Reshaping a minibinder against a lipocalin-like protein

The surface our binder covers is a stretch of beta strands and neighbouring loops on a lipocalin-like domain-containing protein from Hymenobacter. It mixes basic side chains, hydrophobic patches and exposed loop backbone. The binder, 70 residues long, meets it with its second and third helices and the loop between them.

Here is the target: MKPHLCLLALLLTASACKKEKTELEKLPDATQTGSGAGAFLLDGQAWLPDDSKTINIGGSGGGGYLAKWRRTKTGCSLSLTFSKYSDRTGLNIYLPDVRKTGTFQFDQQASIMLGDRNPAYGLFSMNKSVSIPRLFLTGPTATGTLTITRFDTVAHIVSGTFEMTVKEETGPETHQITHGRFDYPF

And here is the starting binder: DEEERKKAIKAFFDAAFDMVKYYKKKGNPEEARKIIYQMVQEYKQQIQDNDELMDLHEENREKLDEEFNA

Folding the sequences together gives this model.
């Protein structure tokens, strides 16, 4: 191999091998251990939850989550909460009846006023606690899926992956949530 | 402490119910809906850890939704 061809090959490999993590590489692994990890890409940018208790005290990173499995009139609902206090955004996922692993479709009209009568849906919120929030929901024209990969009522662990489009109820704005993962004790 | 939280839920929904009635008469229900939905969602976050409080909250939400859409 000629010397200048070797140098060119090295330059090409160096250019392809960036040192900076991609947004996807910033996300925690999709584990099934009850780690308390939950994250996704919001419009291609890493979104990692936090909570207000962890912002100012030299404590652990992470937090800003809840998984609640609860008896309702229509089934055993699972509510998943992802909170990022530092930028006042959050994601809520509602599954009306969870008994085992499986896939849920986010494709029906939902509203936060329907509470336990909702279908499976996702809700992304902006401007929480500082103004009137902007609410973005899944529905017939902004769809998605969630797959539960572990549902363990003995270990109290629920884990899964998700992706969705969310749309503002009163406008054209949409957001893409991709590469979603959660691994929550419940 | 739990009794105080129940009283707070009831007081919140009493106020929310009055707001719905007021804005329905005024002909601007969408602005009221946004404000009330933020408050309802935020309150739900504070009580999601307790099944009894969640049941009370959801009961009142159902009544509020009926009034709002009536």
């Amino acid at each position: 191999m000629k010397p200048h061809l070797c140098l060119l090959a090295l330059l090409l490999t160096a250019s392809a091998c960036k040192k900076e993590k991609t947004e996807l590489e910033k996300l925690p692994d999709a584990t099934q251990t009850g780690s308390g990890a939950g994250a996704f890409l919001l419009d291609g940018q890493a979104w990692l939850p936090d909570d207000s208790k962890t912002i100012n005290i030299g404590g652990s990173g992470g937090g800003g989550y809840l998984a609640k499995w609860r008896r309702t009139k229509t089934g055993c609902s699972l509510s998943l909460t992802f909170s990022k206090y530092s930028d006042r955004t959050g994601l809520n996922i509602y599954l009306p009846d969870v008994r085992k692993t499986g896939t849920f479709q986010f494709d029906q009209q939902a509203s936060i006023m329907l509470g336990d009568r909702n279908p499976a849906y996702g809700l992304f919120s902006m401007n929480k606690s500082v103004s009137i929030p902007r609410l973005f929901l899944t529905g017939p024209t902004a769809t998605g899926t969630l797959t539960i990969t572990r549902f363990d009522t003995v270990a109290h662990i629920v884990s899964g992956t998700f992706e969705m489009t969310v749309k503002e109820e009163t406008g054209p704005e949409t957001h893409q949530i991709t590469h979603g993962r959660f691994d929550y004790p419940f | 402490d739990e009794e105080e939280r129940k009283k707070a839920i009831k007081a919140f929904f009493d106020a929310a119910f009055d707001m719905v009635k007021y804005y329905k008469k005024k002909g601007n229900p969408e602005e009221a809906r946004k404000i009330i939905y933020q408050m309802v969602q935020e309150y739900k976050q504070q009580i999601q850890d307790n099944d009894e409080l969640m049941d009370l909250h959801e009961e009142n939400r159902e009544k509020l939704d009926e009034e709002f859409n009536a």

Every structure and outcome here comes from prediction, and none was measured in a laboratory. We compare each candidate with the baseline, the best design so far. Mutations are always in the binder.

1. We begin with Arg61 to Trp, in helix 3, and the candidate scores below the baseline. Arg61 hydrogen-bonds to the backbone of target Ile112 and lies along Met113, Leu114 and Gly115. With tryptophan, the binder cannot be placed reliably. A rigid ring is probably a poor substitute for a long, flexible hydrogen-bond donor.

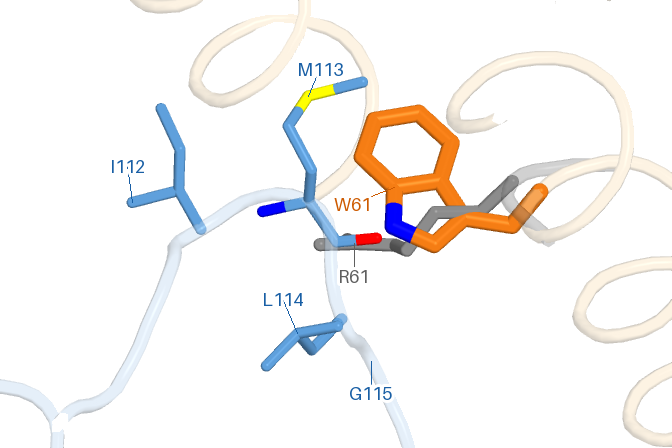
Arg61 to Trp beside target Ile112 to Gly115, with the old side chain gray, the new one orange and target residues blue. The close-ups each come from a single predicted structure, whose polar contacts are dashed; the text counts only contacts that most of the models share.

2. Next come Glu31 to Ile in helix 2 and Asp51 to Ile in helix 3, and the modelled interaction gets weaker. Glu31 only grazes target Ile132, whereas Asp51 forms a salt bridge with target Lys68. Losing that bridge is a plausible cause, but the new complex is uncertain and we cannot separate the mutations.

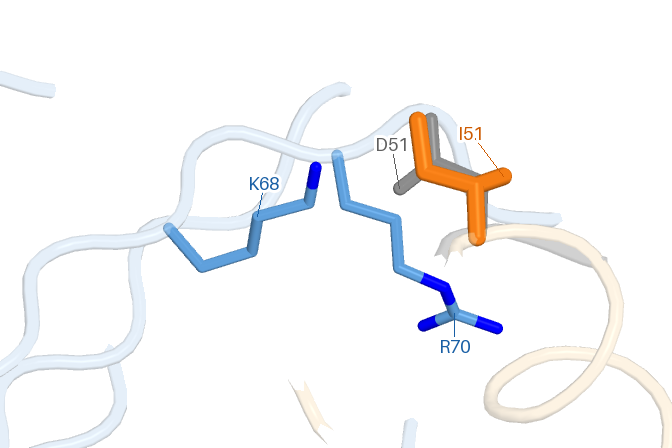
Asp51 to Ile near target Lys68 and Arg70, with the variant laid onto the earlier pose.

3. Asp55 to Gly with Asp65 to Pro, both in helix 3, scores below the baseline. Asp55 pairs with target Arg70, and Asp65 rests against target Met113. No dependable arrangement emerges for the variant. Glycine cannot make the salt bridge, and both new residues tend to destabilize helices, so either could be responsible.

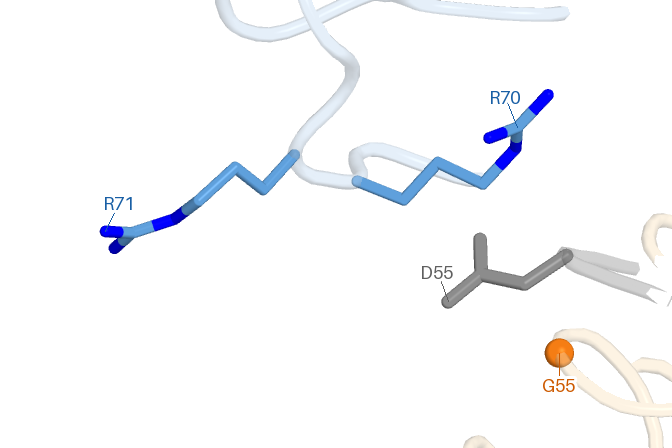
Asp55 to Gly near target Arg70 and Arg71.

4. With Arg61 to Lys, the modelled interaction weakens. The positive charge survives, yet the prediction no longer settles on a position for the binder. Charge alone seems insufficient beside the target's Ile112 to Gly115 loop, where arginine's reach and flat, hydrogen-bonding tip may be what count.

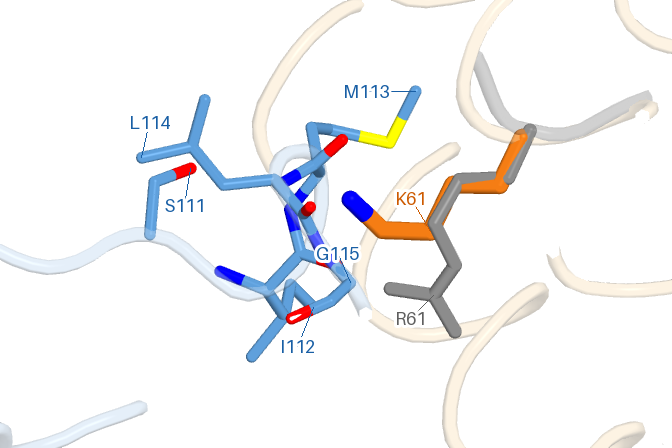
Arg61 to Lys beside target Ser111 to Gly115, with the variant superposed on the earlier pose.

5. Gln45 to Leu, in helix 2, scores above the baseline. Glutamine's hydrogen bond to target Asn92 goes, and leucine only brushes Thr81, Asn92 and Lys128. Nearby, binder Gln41 gains contact with target Leu123. The benefit may therefore be indirect, since leucine's own contacts hardly explain it. We carry Leu45 forward.

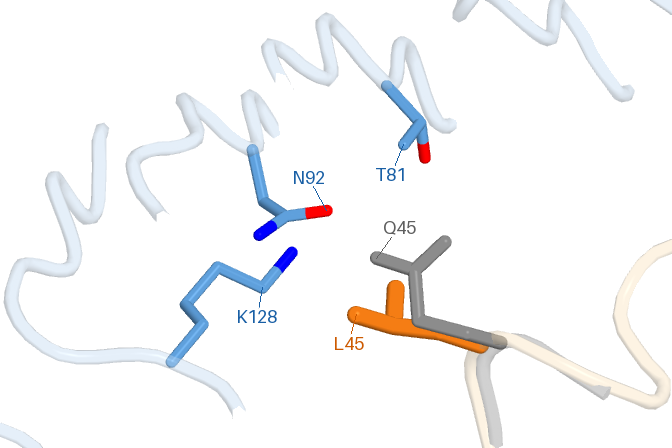
Gln45 to Leu among target Thr81, Asn92 and Lys128.

6. Now we take Asp65 to Ser, and the modelled interaction gets stronger. In this baseline, aspartate only skims target Met113 and Arg117. Serine nestles against Met113 and hydrogen-bonds to its backbone, a job that suits a small hydroxyl side chain.

The binder also repositions. Its Tyr37 leaves target Met113 for Pro133 and a hydrogen bond to Ser125, while its Gln48 trades a hydrogen bond with target Thr81 for one from its own backbone to Lys68. The gain may thus be spread across the interface. Ser65 joins the baseline.

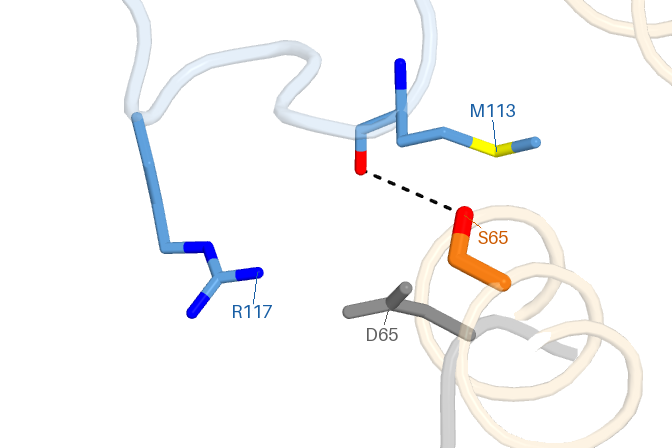
Asp65 to Ser beside target Met113 and Arg117.

7. Glu42 to Gln in helix 2, together with Asp55 to Tyr, scores below the baseline. Position 42 is marginal either way, near target Lys128. Tyr55 leans on target Arg70 and hydrogen-bonds to the backbone of Arg71, but the salt bridge is gone. As the binder moves, the hydrogen bonds from its Tyr37 to target Ser125 and its Gln48 backbone to Lys68 go too. The new contacts apparently fail to cover these losses.

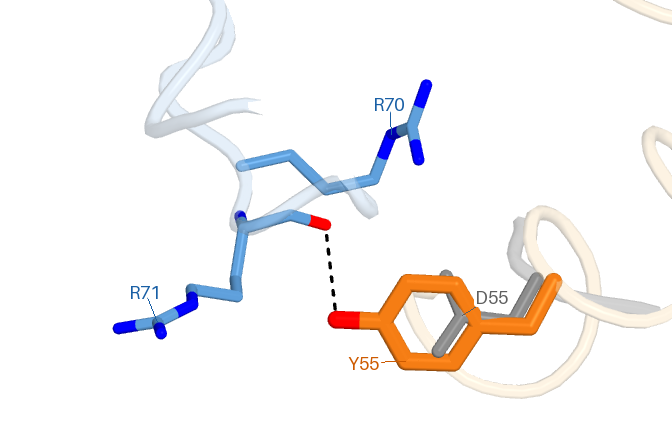
Asp55 to Tyr with target Arg70 and Arg71.

8. When we combine Glu42 to Asp with Gln48 to Glu, in the loop between the contacting helices, the modelled interaction gets much weaker. Asp42 makes no lasting contact. Glu48 stays against target Tyr65 and Lys68 but loses the hydrogen bond to the Tyr65 backbone, perhaps because a carboxylate cannot donate one as an amide can. The binder shifts, and its Tyr37 loses target Ser125 and Pro133. Either mutation may contribute.

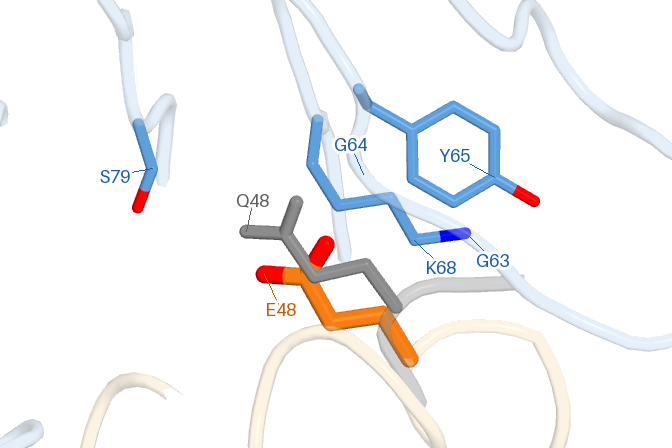
Gln48 to Glu near target Gly63, Gly64, Tyr65, Lys68 and Ser79.

9. Arg61 to Leu scores far below the baseline. By now arginine hydrogen-bonds to the backbone of target Met113 and Leu114, despite the like charge of Arg117 nearby. Leucine makes only glancing contact with this loop, and the displaced binder loses its Ser65 hydrogen bond as well. Taken with tryptophan and lysine, this suggests that the loop needs arginine's particular shape and donors.

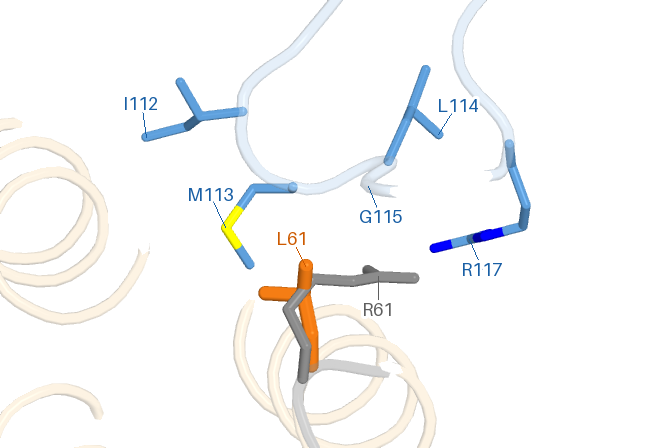
Arg61 to Leu beside target Ile112 to Gly115 and Arg117.

10. With Leu45 to Lys and Ala70 to Asn, at the binder's C-terminus, the modelled interaction weakens sharply. Position 70 has no persistent contact in either form. Leu45 lightly meets target Gly64 and Thr81, while lysine brings a positive charge close to target Lys128. The binder moves, and its Glu58 loses contact with target Gly115. Repulsion is a likely explanation, though Lys45 is not tested alone.

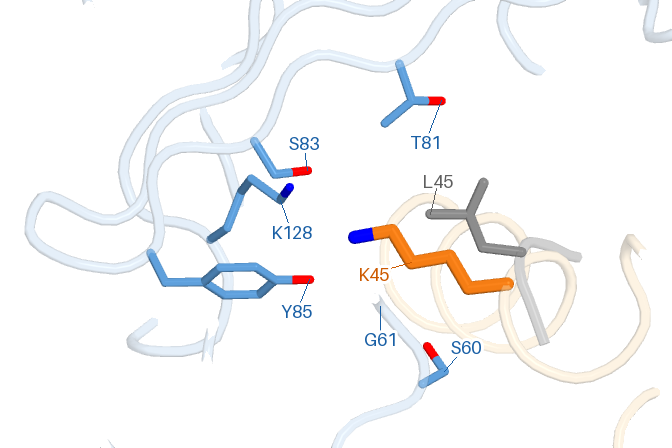
Leu45 to Lys near target Thr81, Ser83, Tyr85 and Lys128.

11. Gln41 to Met in helix 2, with Asn50 to Ser in the connecting loop, scores above the baseline. Methionine keeps glutamine's contacts with target Ile112 and Leu123 and extends to Asn92, while binder Met54 gains contact with target Lys68. Position 50 holds no regular contact before or after. A flexible, nonpolar side chain plausibly suits the Ile112 and Leu123 patch, but we cannot assign the credit to it alone. Both mutations enter the baseline.

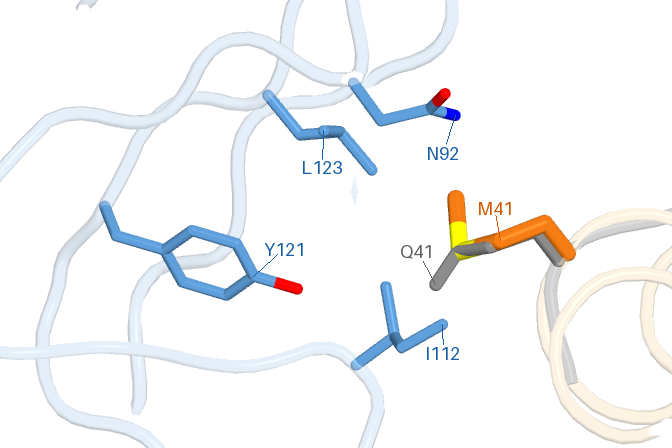
Gln41 to Met among target Asn92, Ile112, Tyr121 and Leu123.

12. Glu58 to Asn, in helix 3, makes the modelled interaction much weaker. Glutamate lies against target Gly115 and Asp116 and hydrogen-bonds to the Asp116 backbone. Asparagine removes the like charge beside Asp116, yet leaves the binder without a reliable placement. The backbone bond may matter more than any repulsion.

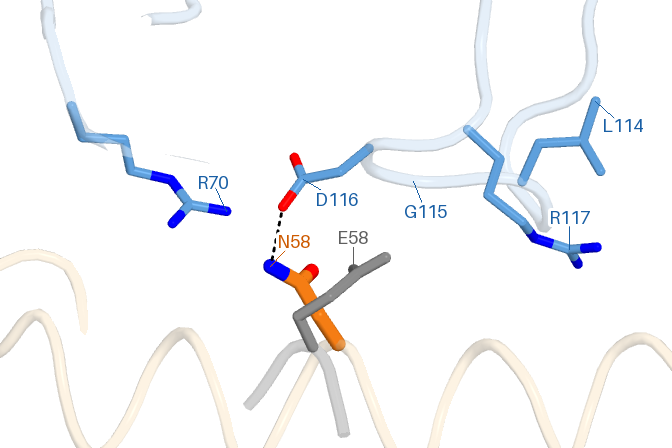
Glu58 to Asn near target Arg70 and Leu114 to Arg117.

13. Asn28 to Lys, in the loop before helix 2, plus Glu62 to Tyr in helix 3, scores about level with the baseline. Position 28 has no sustained contact in either version. Tyrosine lies against target Arg117, which glutamate only grazes, but the extra contact brings no evident gain. We keep neither mutation.

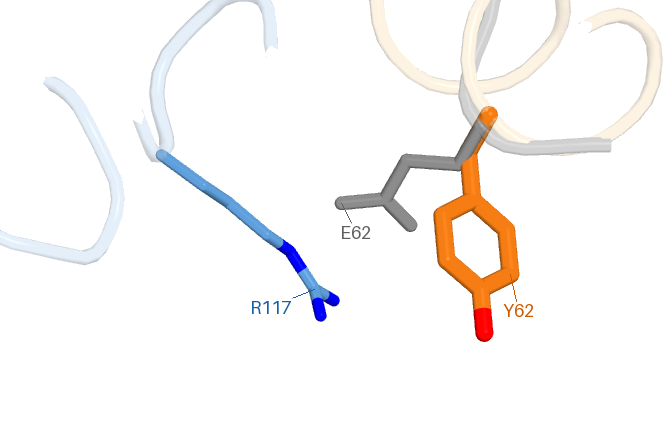
Glu62 to Tyr beside target Arg117.

14. For Glu58 to His, the score falls far below the baseline. As with asparagine, the predicted complex is too uncertain for us to read new contacts. Neither replacement has glutamate's reach and carboxylate, which may be what hold it to the backbone of target Asp116.

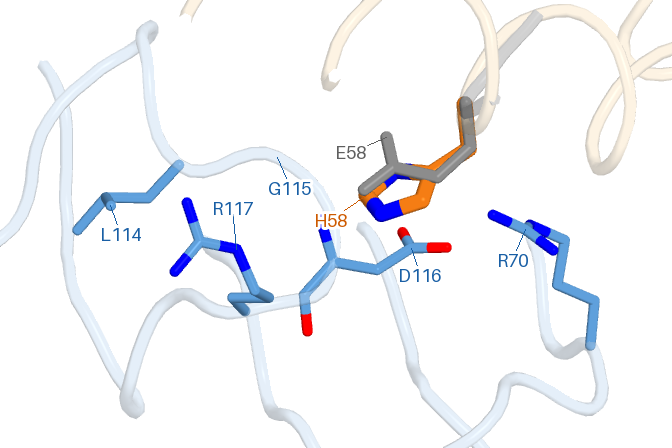
Glu58 to His near target Arg70 and Leu114 to Arg117, with the variant laid onto the earlier pose.

15. Met54 to Asp, in helix 3, leaves the modelled interaction much weaker. Methionine rests against target Lys68 and Arg70. Aspartate still touches Arg70 and gains a salt bridge to Lys68, but binder Gln48 loses its hydrogen bond to the target's Tyr65 backbone. With binder Asp51 and Asp55 already close by, another acid may be worth less than nonpolar cover for those long basic side chains.

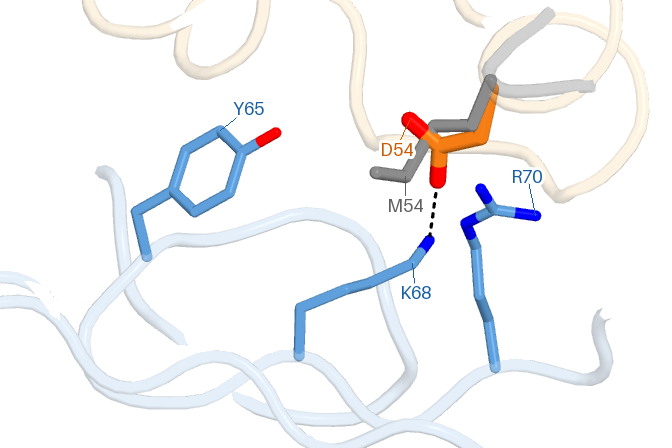
Met54 to Asp near target Tyr65, Lys68 and Arg70.

Our best design is candidate 11, which carries Gln41 to Met, Gln45 to Leu, Asn50 to Ser and Asp65 to Ser. It scores far above the starting binder, and its interface is predicted with confidence.

Its sequence is: DEEERKKAIKAFFDAAFDMVKYYKKKGNPEEARKIIYQMVMEYKLQIQDSDELMDLHEENREKLSEEFNA

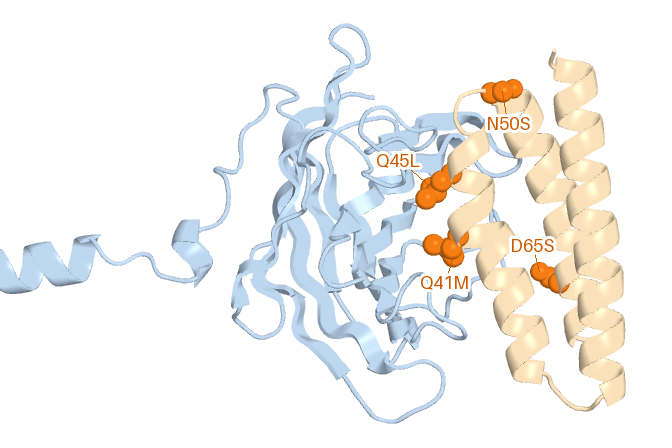
The final complex, with the target pale blue, the binder pale orange and side chains that differ from the start as orange spheres.

So what does this target want? Along its Ile112 to Asp116 loop, the predictions favor side chains that hydrogen-bond to backbone: the binder's Glu58, Arg61 and small Ser65. At target Lys68 and Arg70, they favor the acidic Asp51 and Asp55 with nonpolar Met54 between them, and beside target Tyr65, the amide of Gln48. On helix 2, they favor aromatic Tyr37 against target Ile112, Pro133 and Leu135, Met41 against Ile112 and Leu123, and uncharged Leu45, whose backbone now hydrogen-bonds to that of target Gly64. The evidence at binder positions 41, 48, 51 and 55 comes from paired mutations, and Tyr37 itself is untested.

The predictions argue against replacing Arg61 or Glu58, even to remove a nearby like charge, and against an acid at position 54. More tentatively, they disfavor a positive charge at 45, an acid at 48, and glycine or proline within helix 3.